Fitting a minibinder to an archaeal GYD domain

The surface covered by this binder consisted of a helix lying beside the edge of a beta sheet, offering small side chains, hydrophobic patches and a stretch of backbone open to hydrogen bonding. It belonged to our target, a GYD domain-containing protein from Archaea.

The target sequence was: MLFVSQLRVMPGQLDEATRLFKRPRLPNNVMVHEFFALFGKPDAIVIFEAPDASTAADFVTQFSHVAETITSLALPIEELKWTSPA

The starting minibinder, 67 residues long, was: MSRRNRRAMIYILEQLADSAAQVGQLEFARSTLDRLREVVEEGGPEFRDLLEMVEAAYERYRRAAAQ

Predicted structure:
């Protein structure tokens, strides 16, 4: 399953966040596809695969002491089925 | 699991459940909600006030599933 996490580095944590983003721990069955630093906000984006929500959350939790995180399940656009309210 | 890590896990699981429900991944959203509740309950009394958040997340899921 594919996930995207947006990372906004907390004040005063840039050095530690940079070190961690360059060498994150990978739980079993996690594969990082892309990890970008941005010249804007959020400060970084990671695109990764994990088998379930718990494994995805385990991976992202390591960033929680240095960054605010927003994590979403991602779908290839052709799989998209919106359940929009009227 | 440390209290800080548990709080981070809870926040991430809620985000995942809601985003999955919005895109119609209802089996994943439901299994994520069940895990979210387990993580809150395992935290004991200091996390008990988060059960209202868990119930609200289930309600959002039910509304998405009914569409």
């Amino acid at each position: 399953m594919l996930f995207v996490s947006q990372l906004r580095v907390m004040p005063g944590q840039l050095d530690e966040a940079t070190r961690l983003f360059k060498r994150p721990r990978l739980p079993n069955n996690v594969m990082v596809h892309e990890f970008f630093a941005l010249f804007g906000k959020p400060d970084a984006i990671v695109i990764f695969e994990a088998p379930d929500a718990s494994t995805a959350a385990d991976f992202v939790t390591q960033f929680s002491h240095v960054a605010e995180t927003i994590t979403s399940l991602a779908l290839p656009i052709e799989e998209l089925k919106w359940t929009s309210p009227a | 699991m440390s209290r800080r890590n548990r709080r981070a896990m809870i926040y991430i699981l809620e985000q995942l459940a809601d985003s999955a429900a919005q895109v119609g991944q209802l089996e994943f959203a439901r299994s994520t909600l069940d895990r979210l509740r387990e993580v809150v309950e395992e935290g004991g009394p200091e996390f008990r006030d988060l059960l209202e958040m868990v119930e609200a997340a289930y309600e959002r899921y039910r509304r998405a599933a009914a569409q």

The binder's first helix laid Met9, Ile12 and Leu13 around target Ala57, while Leu16 reached across to Phe3 and Thr71 in the sheet. Binder Tyr11, Gln15 and Ser19 hydrogen-bonded to the backbone of the target strand running from Thr69 to Leu73. From the binder's second helix, Phe28 and Thr32 closed over target Ala53.

All structures and outcomes here were computed, by predicting each complex and scoring its interface, and none was measured. Each mutant was built on the current lead and compared with it.

The first mutant, N5D/R35Q, ranked better than the starting design. In the binder's first helix, Asp5 rested against target Thr61 as asparagine had. In the second, Arg35 had hydrogen-bonded to target Ser54, and Gln35 now bonded to that residue's backbone. A shorter, neutral donor may have suited this spot, but the two mutations came together and neither could take the credit alone. Both were carried forward.

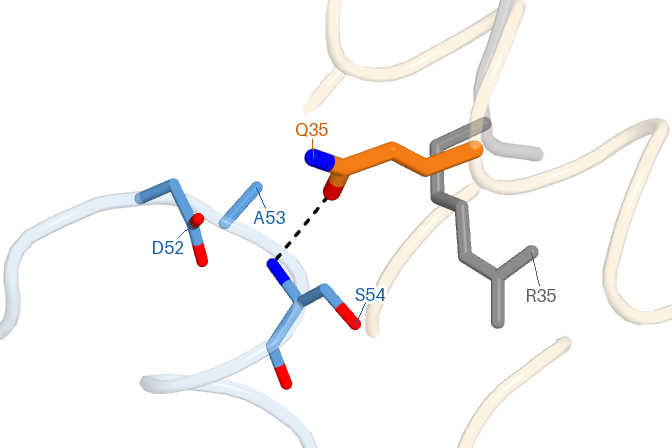
R35Q is shown near target Asp52, Ala53 and Ser54, with the old side chain in gray, the new one in orange and target residues in blue. These views use one predicted model apiece and draw its polar contacts as dashes; a bond that most other predictions lack is treated as absent in the text.

Next came L16I, a predicted gain. Leu16 had contacted target Phe3, Ala53, Thr71 and Ser72, and isoleucine kept all but the serine. Nearby, binder Ser19 recovered its hydrogen bond to the backbone of target Leu73. Isoleucine has the same volume as leucine but branches closer to the backbone, so the benefit probably came from shape. This mutant became the current lead.

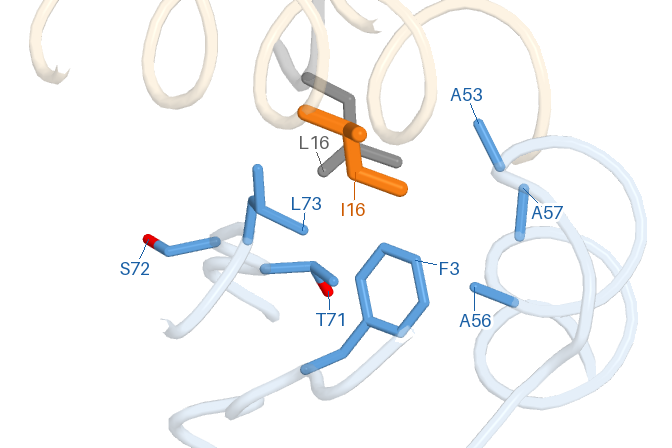
L16I is shown among target Phe3, Ala53, Thr71 and Ser72.

With Q25Y, the modelled interaction got weaker. Gln25, in the loop between the binder's first two helices, had leaned on target Leu73 and Leu75. Tyrosine kept both, reached Met1 and hydrogen-bonded to Glu79. The contacts therefore did not explain the loss, a reminder that touching more of the target need not improve a design. Glutamine stayed.

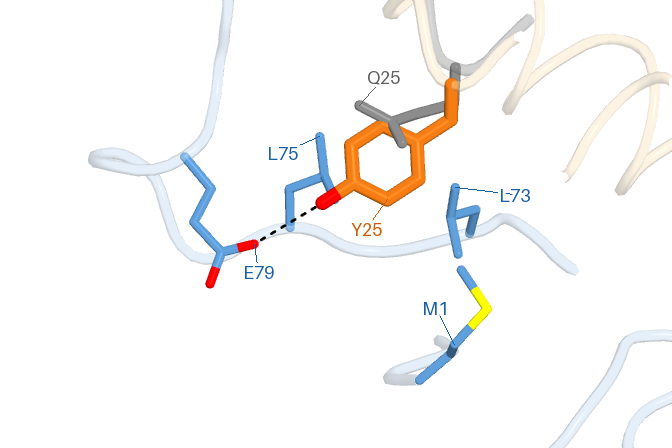
Q25Y is shown with target Met1, Leu73, Leu75 and Glu79.

I16V/Q67L was inferior by the score. Val16 still met target Phe3 and Thr71 but no longer reached Ala53. At the binder's tail, Gln67 had only grazed target Pro85, and leucine found no lasting partner. Valine is one carbon smaller than isoleucine, so underfilling the space between the target's helix and sheet seemed the likelier cause, though the pair left that unproven.

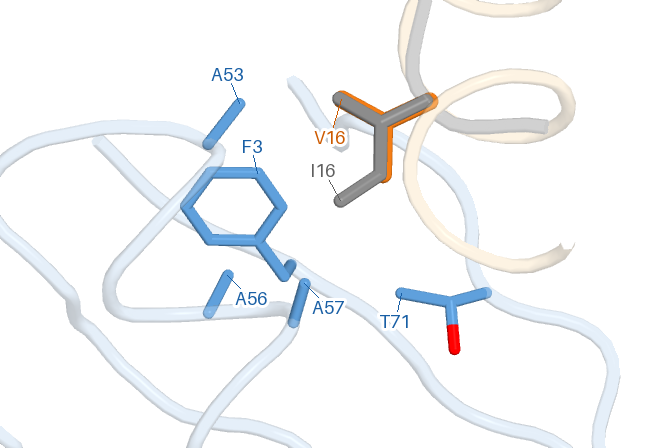
I16V is shown beside target Phe3, Ala53 and Thr71.

L13T brought a large predicted loss. Leu13, on the first helix, had covered target Ala53 and Ala57, which threonine hardly reached. Other contacts went too: binder Gln15 left target Ile70, Gln25 left Leu75, and Phe28 left Phe3. Alanines project very little from a helix, so covering them probably required a long nonpolar side chain, one that also helped seat the rest of the binder.

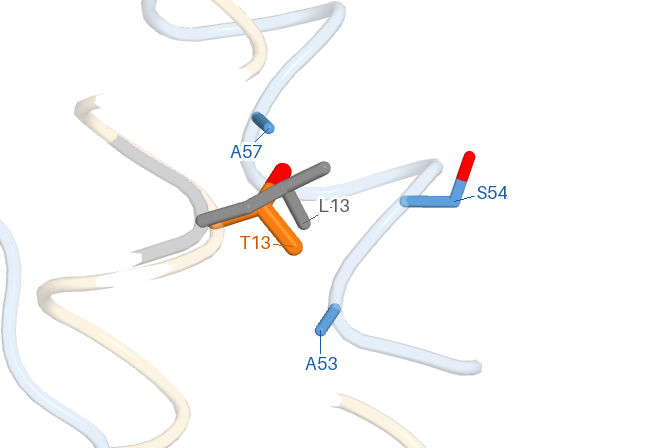
L13T is shown facing target Ala53, Ser54 and Ala57.

The double mutant D5S/Q15I ranked far worse. In the current lead, Asp5 had touched target Thr61, while Gln15 lay against Ile70 and hydrogen-bonded to the backbone of Thr69 and Thr71. The mutant could not be placed reliably on the target, leaving no new contacts to interpret. An isoleucine side chain cannot form those hydrogen bonds, which offered a plausible reason, although Ser5 may have contributed.

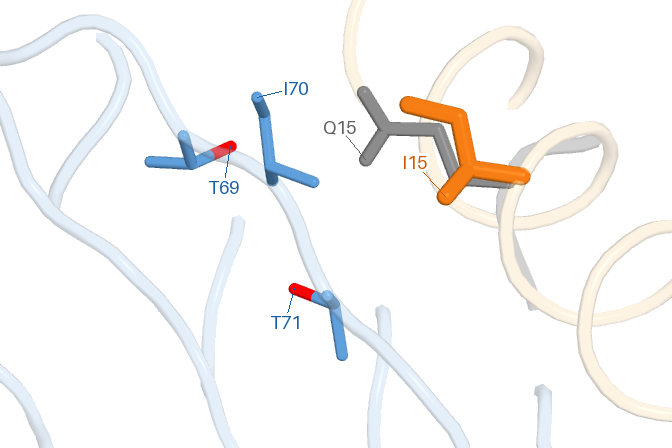
Q15I is shown alongside target Thr69, Ile70 and Thr71.

For M9L/F28G, the modelled interaction became much weaker. Binder Met9 had rested on target Ala57 and Asp58, and Phe28 had spanned Met1, Phe3, Ala53 and Leu73. Again the prediction gave no trustworthy arrangement. Glycine removes the whole aromatic side chain and tends to destabilize helices, either of which could have mattered, but its effect could not be separated from that of Leu9.

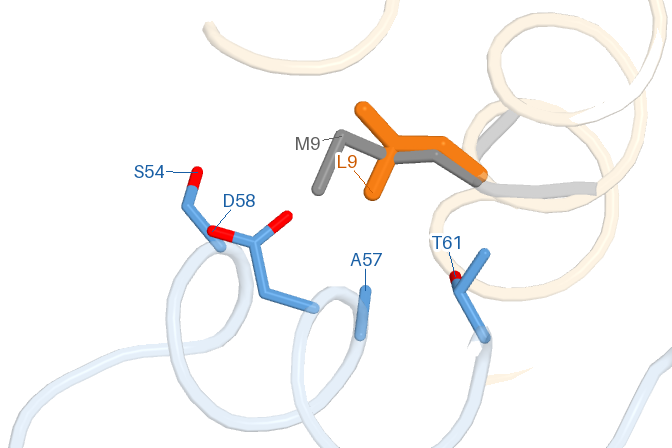
M9L is shown near target Ser54, Ala57, Asp58 and Thr61.

Q15D/F28L ranked about level with the current lead. Asp15 kept the hydrogen bond to the backbone of target Thr71 but gave up Thr69 and Ile70. Leu28 held on to target Met1 and Leu73 while losing Phe3 and Ala53. Apparently these smaller residues were tolerable together, perhaps because each preserved the polar or hydrophobic character of its position. Neither was adopted.

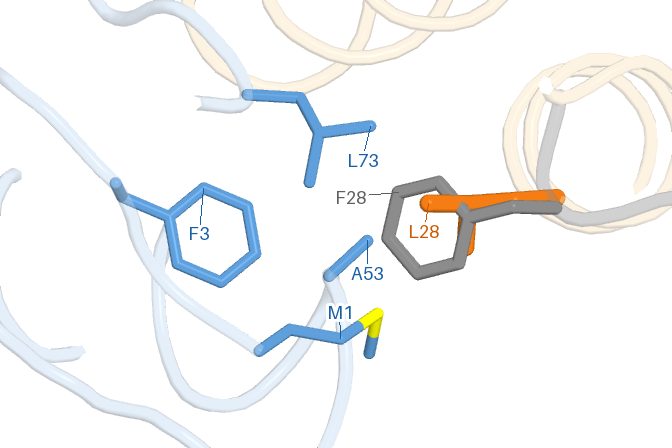
F28L is shown with target Met1, Phe3, Ala53 and Leu73.

A8L/Q25I was far inferior by the score. Ala8, on the first helix, had only brushed target Thr61 and Ser64, and Gln25 had lain against Leu73 and Leu75. The mutant's position on the target was too uncertain to read. Leucine may have crowded the target helix, or the branched isoleucine may have strained the binder's loop, but both ideas remained conjecture.

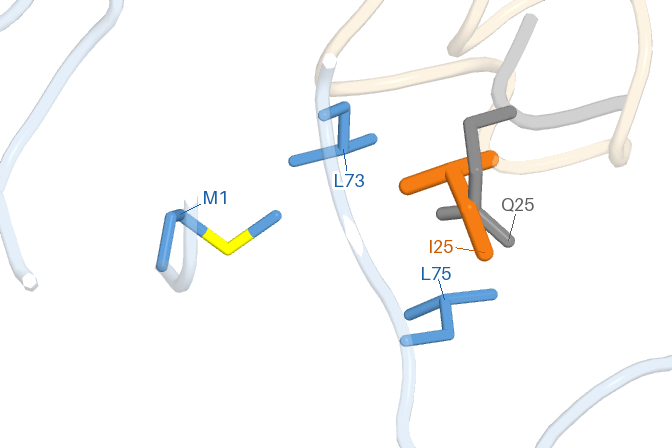
Q25I is shown next to target Met1, Leu73 and Leu75.

The single mutation V23R gave a predicted loss. Val23, at the end of the first helix, had touched target Leu75, whereas arginine lay against Trp82. Binder Gln35 gained contacts, but Met9 lost target Ala57, Ile12 lost Thr71, and Ser19 lost Ser72. Accommodating a long, charged side chain at the rim seemed to disturb the center of the interface.

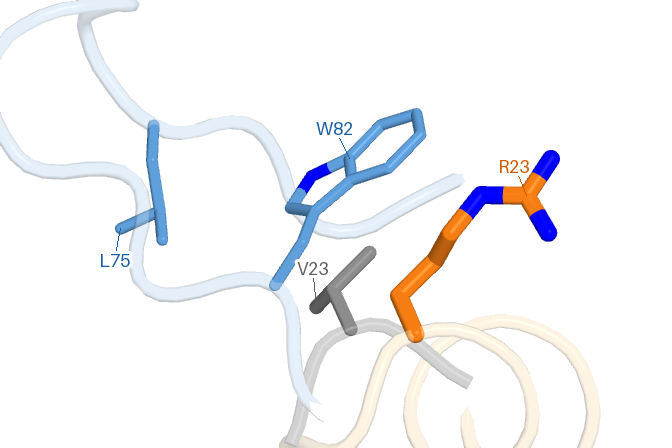
V23R is shown with target Leu75 and Trp82.

D5T ranked worse. Asp5 had sat against target Thr61, and threonine made only glancing contact there, although binder Ile12 picked up that residue. Aspartate is well suited to the first turn of a helix, where its charge complements the helix dipole. The loss might thus have reflected the binder's own helix as well as the looser contact.

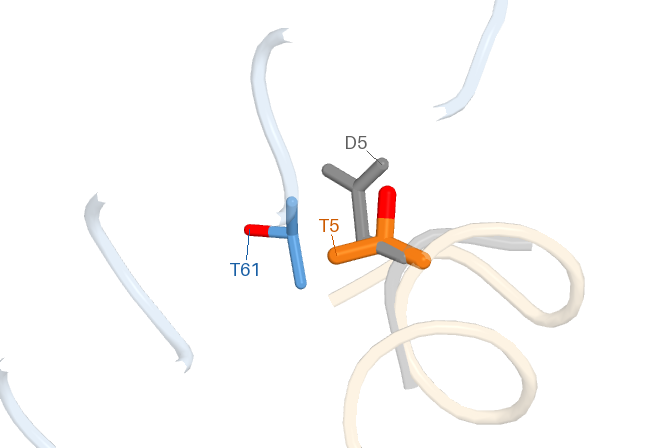
D5T is shown beside target Thr61.

With Q15D/S19E, the modelled interaction weakened. Gln15 and Ser19 had both hydrogen-bonded to the backbone of the target strand, but the two acidic replacements merely skimmed it. Binder Ile12 also lost target Thr71, Ile16 lost Phe3, and Gln25 lost Leu73. Carboxylates cannot donate hydrogen bonds to backbone carbonyls, and glutamate needs more room than serine. Since Asp15 had been tolerated earlier, suspicion fell on Glu19 or on the combination.

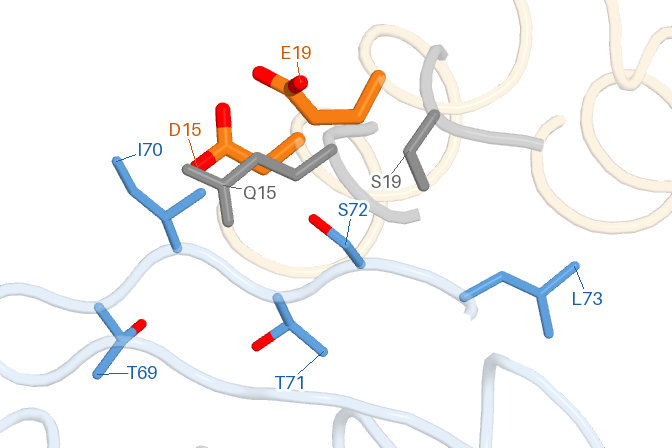
Q15D/S19E is shown along the target stretch from Thr69 to Leu73.

A large predicted loss came from I12L/Q25R. Ile12 had nestled among target Ala57, Val60 and Thr71, and Gln25 had contacted Leu73 and Leu75. No dependable placement emerged for the mutant. Leucine's different branching might have fitted poorly, but every mutant that replaced Gln25 had ranked worse, so a charge beside those target leucines was also a reasonable suspect.

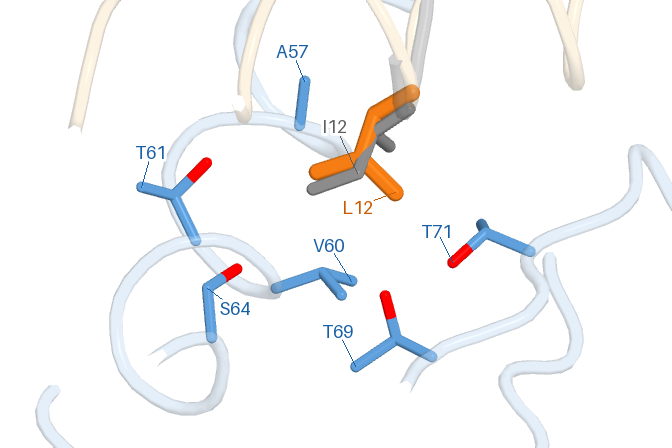
I12L is shown among target Ala57, Val60, Thr61 and Thr71.

I12T/V23A was superior by the score. Thr12, branched like isoleucine but smaller, kept the contacts with target Ala57, Val60 and Thr71. Ala23 only grazed Leu73 and Leu75, where valine had pressed on Leu75, and binder Gln25 let go of Leu75 as well. The contacts offered no clear explanation, though less bulk at either site may have let the helix settle. Both mutations entered the current lead.

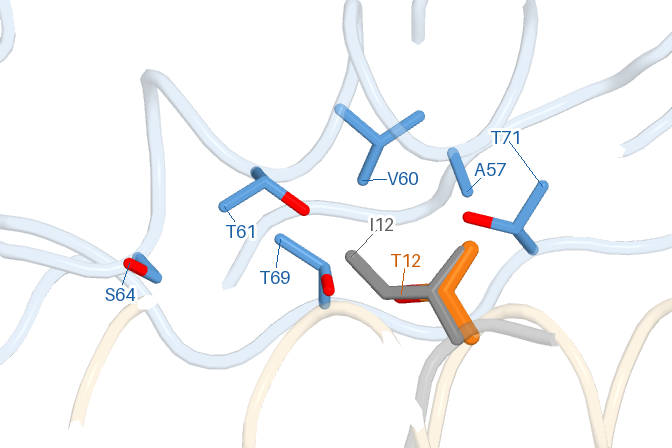
I12T is shown with target Ala57, Val60, Thr61 and Thr71.

M9K/L26F ranked worse than this new lead. Met9 had contacted target Ala57, and lysine kept that contact while adding a hydrogen bond to Ser54 and a salt bridge to Asp58. Binder Gln35, however, lost a hydrogen bond to Ser54, and Phe28 lost target Asp52. Position 26, in the second helix, had no consistent target contact before or after. Lysine may have competed with Gln35, or Phe26 may have altered the binder's internal packing.

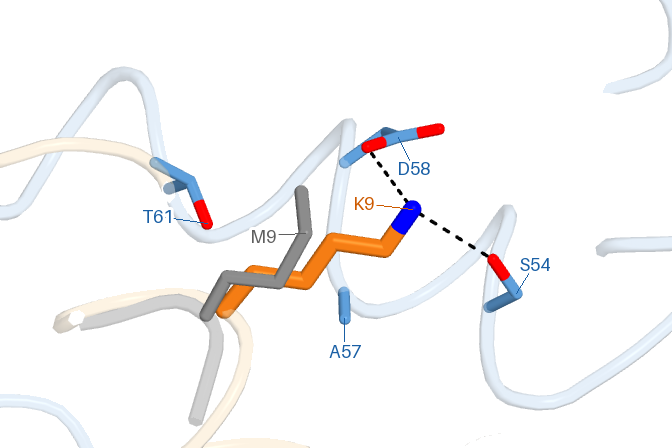
M9K is shown near target Ser54, Ala57 and Asp58.

R3E left the score essentially unchanged. Neither arginine nor glutamate, near the start of the first helix, engaged the target steadily, which was probably why even a charge reversal made so little difference. The current lead kept Arg3.

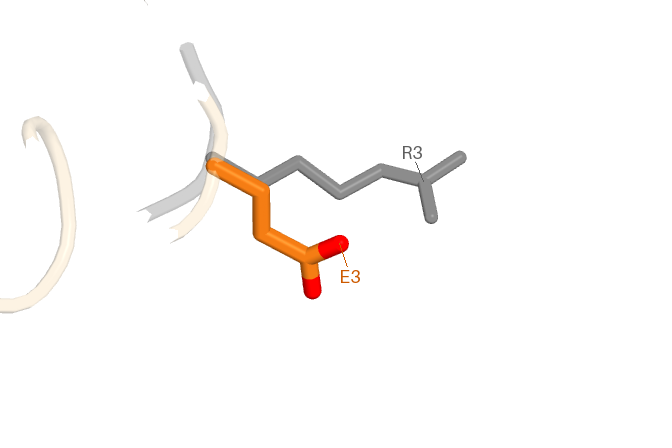
R3E is shown with no target residue close enough to be drawn.

A23V/L26F produced a predicted loss. Ala23 had lightly touched target Leu73 and Leu75, whereas the restored valine met Leu80. Phe26 again stayed off the target, while binder Asp5 lost target Thr61 and Phe28 lost Asp52. Both mutants carrying Phe26 had thus ranked worse and shed the same Phe28 contact, suggesting an indirect effect, although neither isolated it.

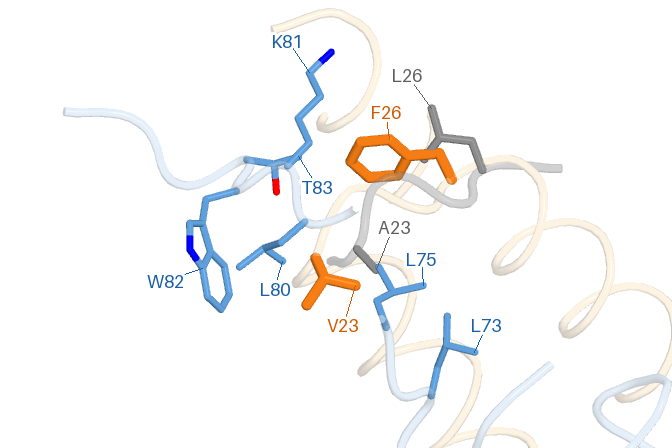
A23V/L26F is shown with target Leu73, Leu75, Leu80 and Trp82.

The best design overall was therefore the one reached with I12T/V23A, carrying N5D/I12T/L16I/V23A/R35Q in all. It ranked far better than the start, and its interface was predicted with confidence.

Its sequence was: MSRRDRRAMIYTLEQIADSAAQAGQLEFARSTLDQLREVVEEGGPEFRDLLEMVEAAYERYRRAAAQ

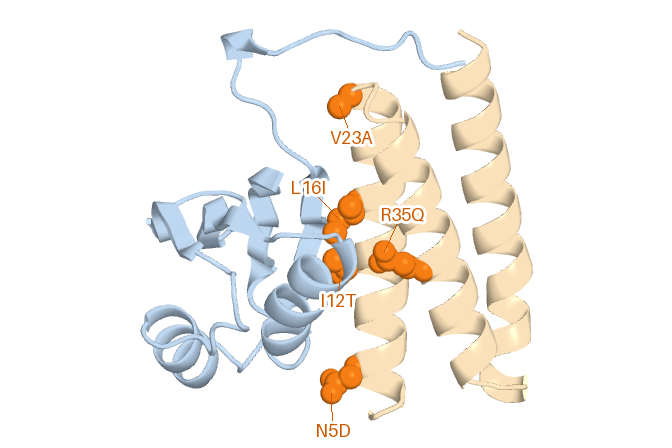
The whole final complex is shown with the target in pale blue, the binder in pale orange and the side chains that differ from the start as orange spheres.

Taken together, the predictions favored a closely fitted, largely nonpolar center. That meant leucine at binder position 13 over target Ala53 and Ala57, isoleucine at 16 between Phe3, Ala53 and Thr71, and a compact branched residue at 12 against Val60. Position 28 appeared to need a hydrophobic side chain near target Met1, with phenylalanine retained and leucine tolerated in one pairing.

Around that center, the predictions favored neutral polar side chains bonding to the target's backbone: binder Gln15 to Thr71, Ser19 to Leu73, and Gln35 to Ser54. At the rim, the best design had aspartate at 5, alanine at 23 and glutamine at 25.

The clearest things to avoid, each tested alone, were threonine at binder position 13 or 5, arginine at 23 and tyrosine at 25. Paired mutations raised less certain warnings against glycine at 28, isoleucine at 15, glutamate at 19, valine at 16 and added bulk at 8 or 26. On this surface, the predictions rewarded side chains of suitable size and shape more reliably than extra contacts at the edges.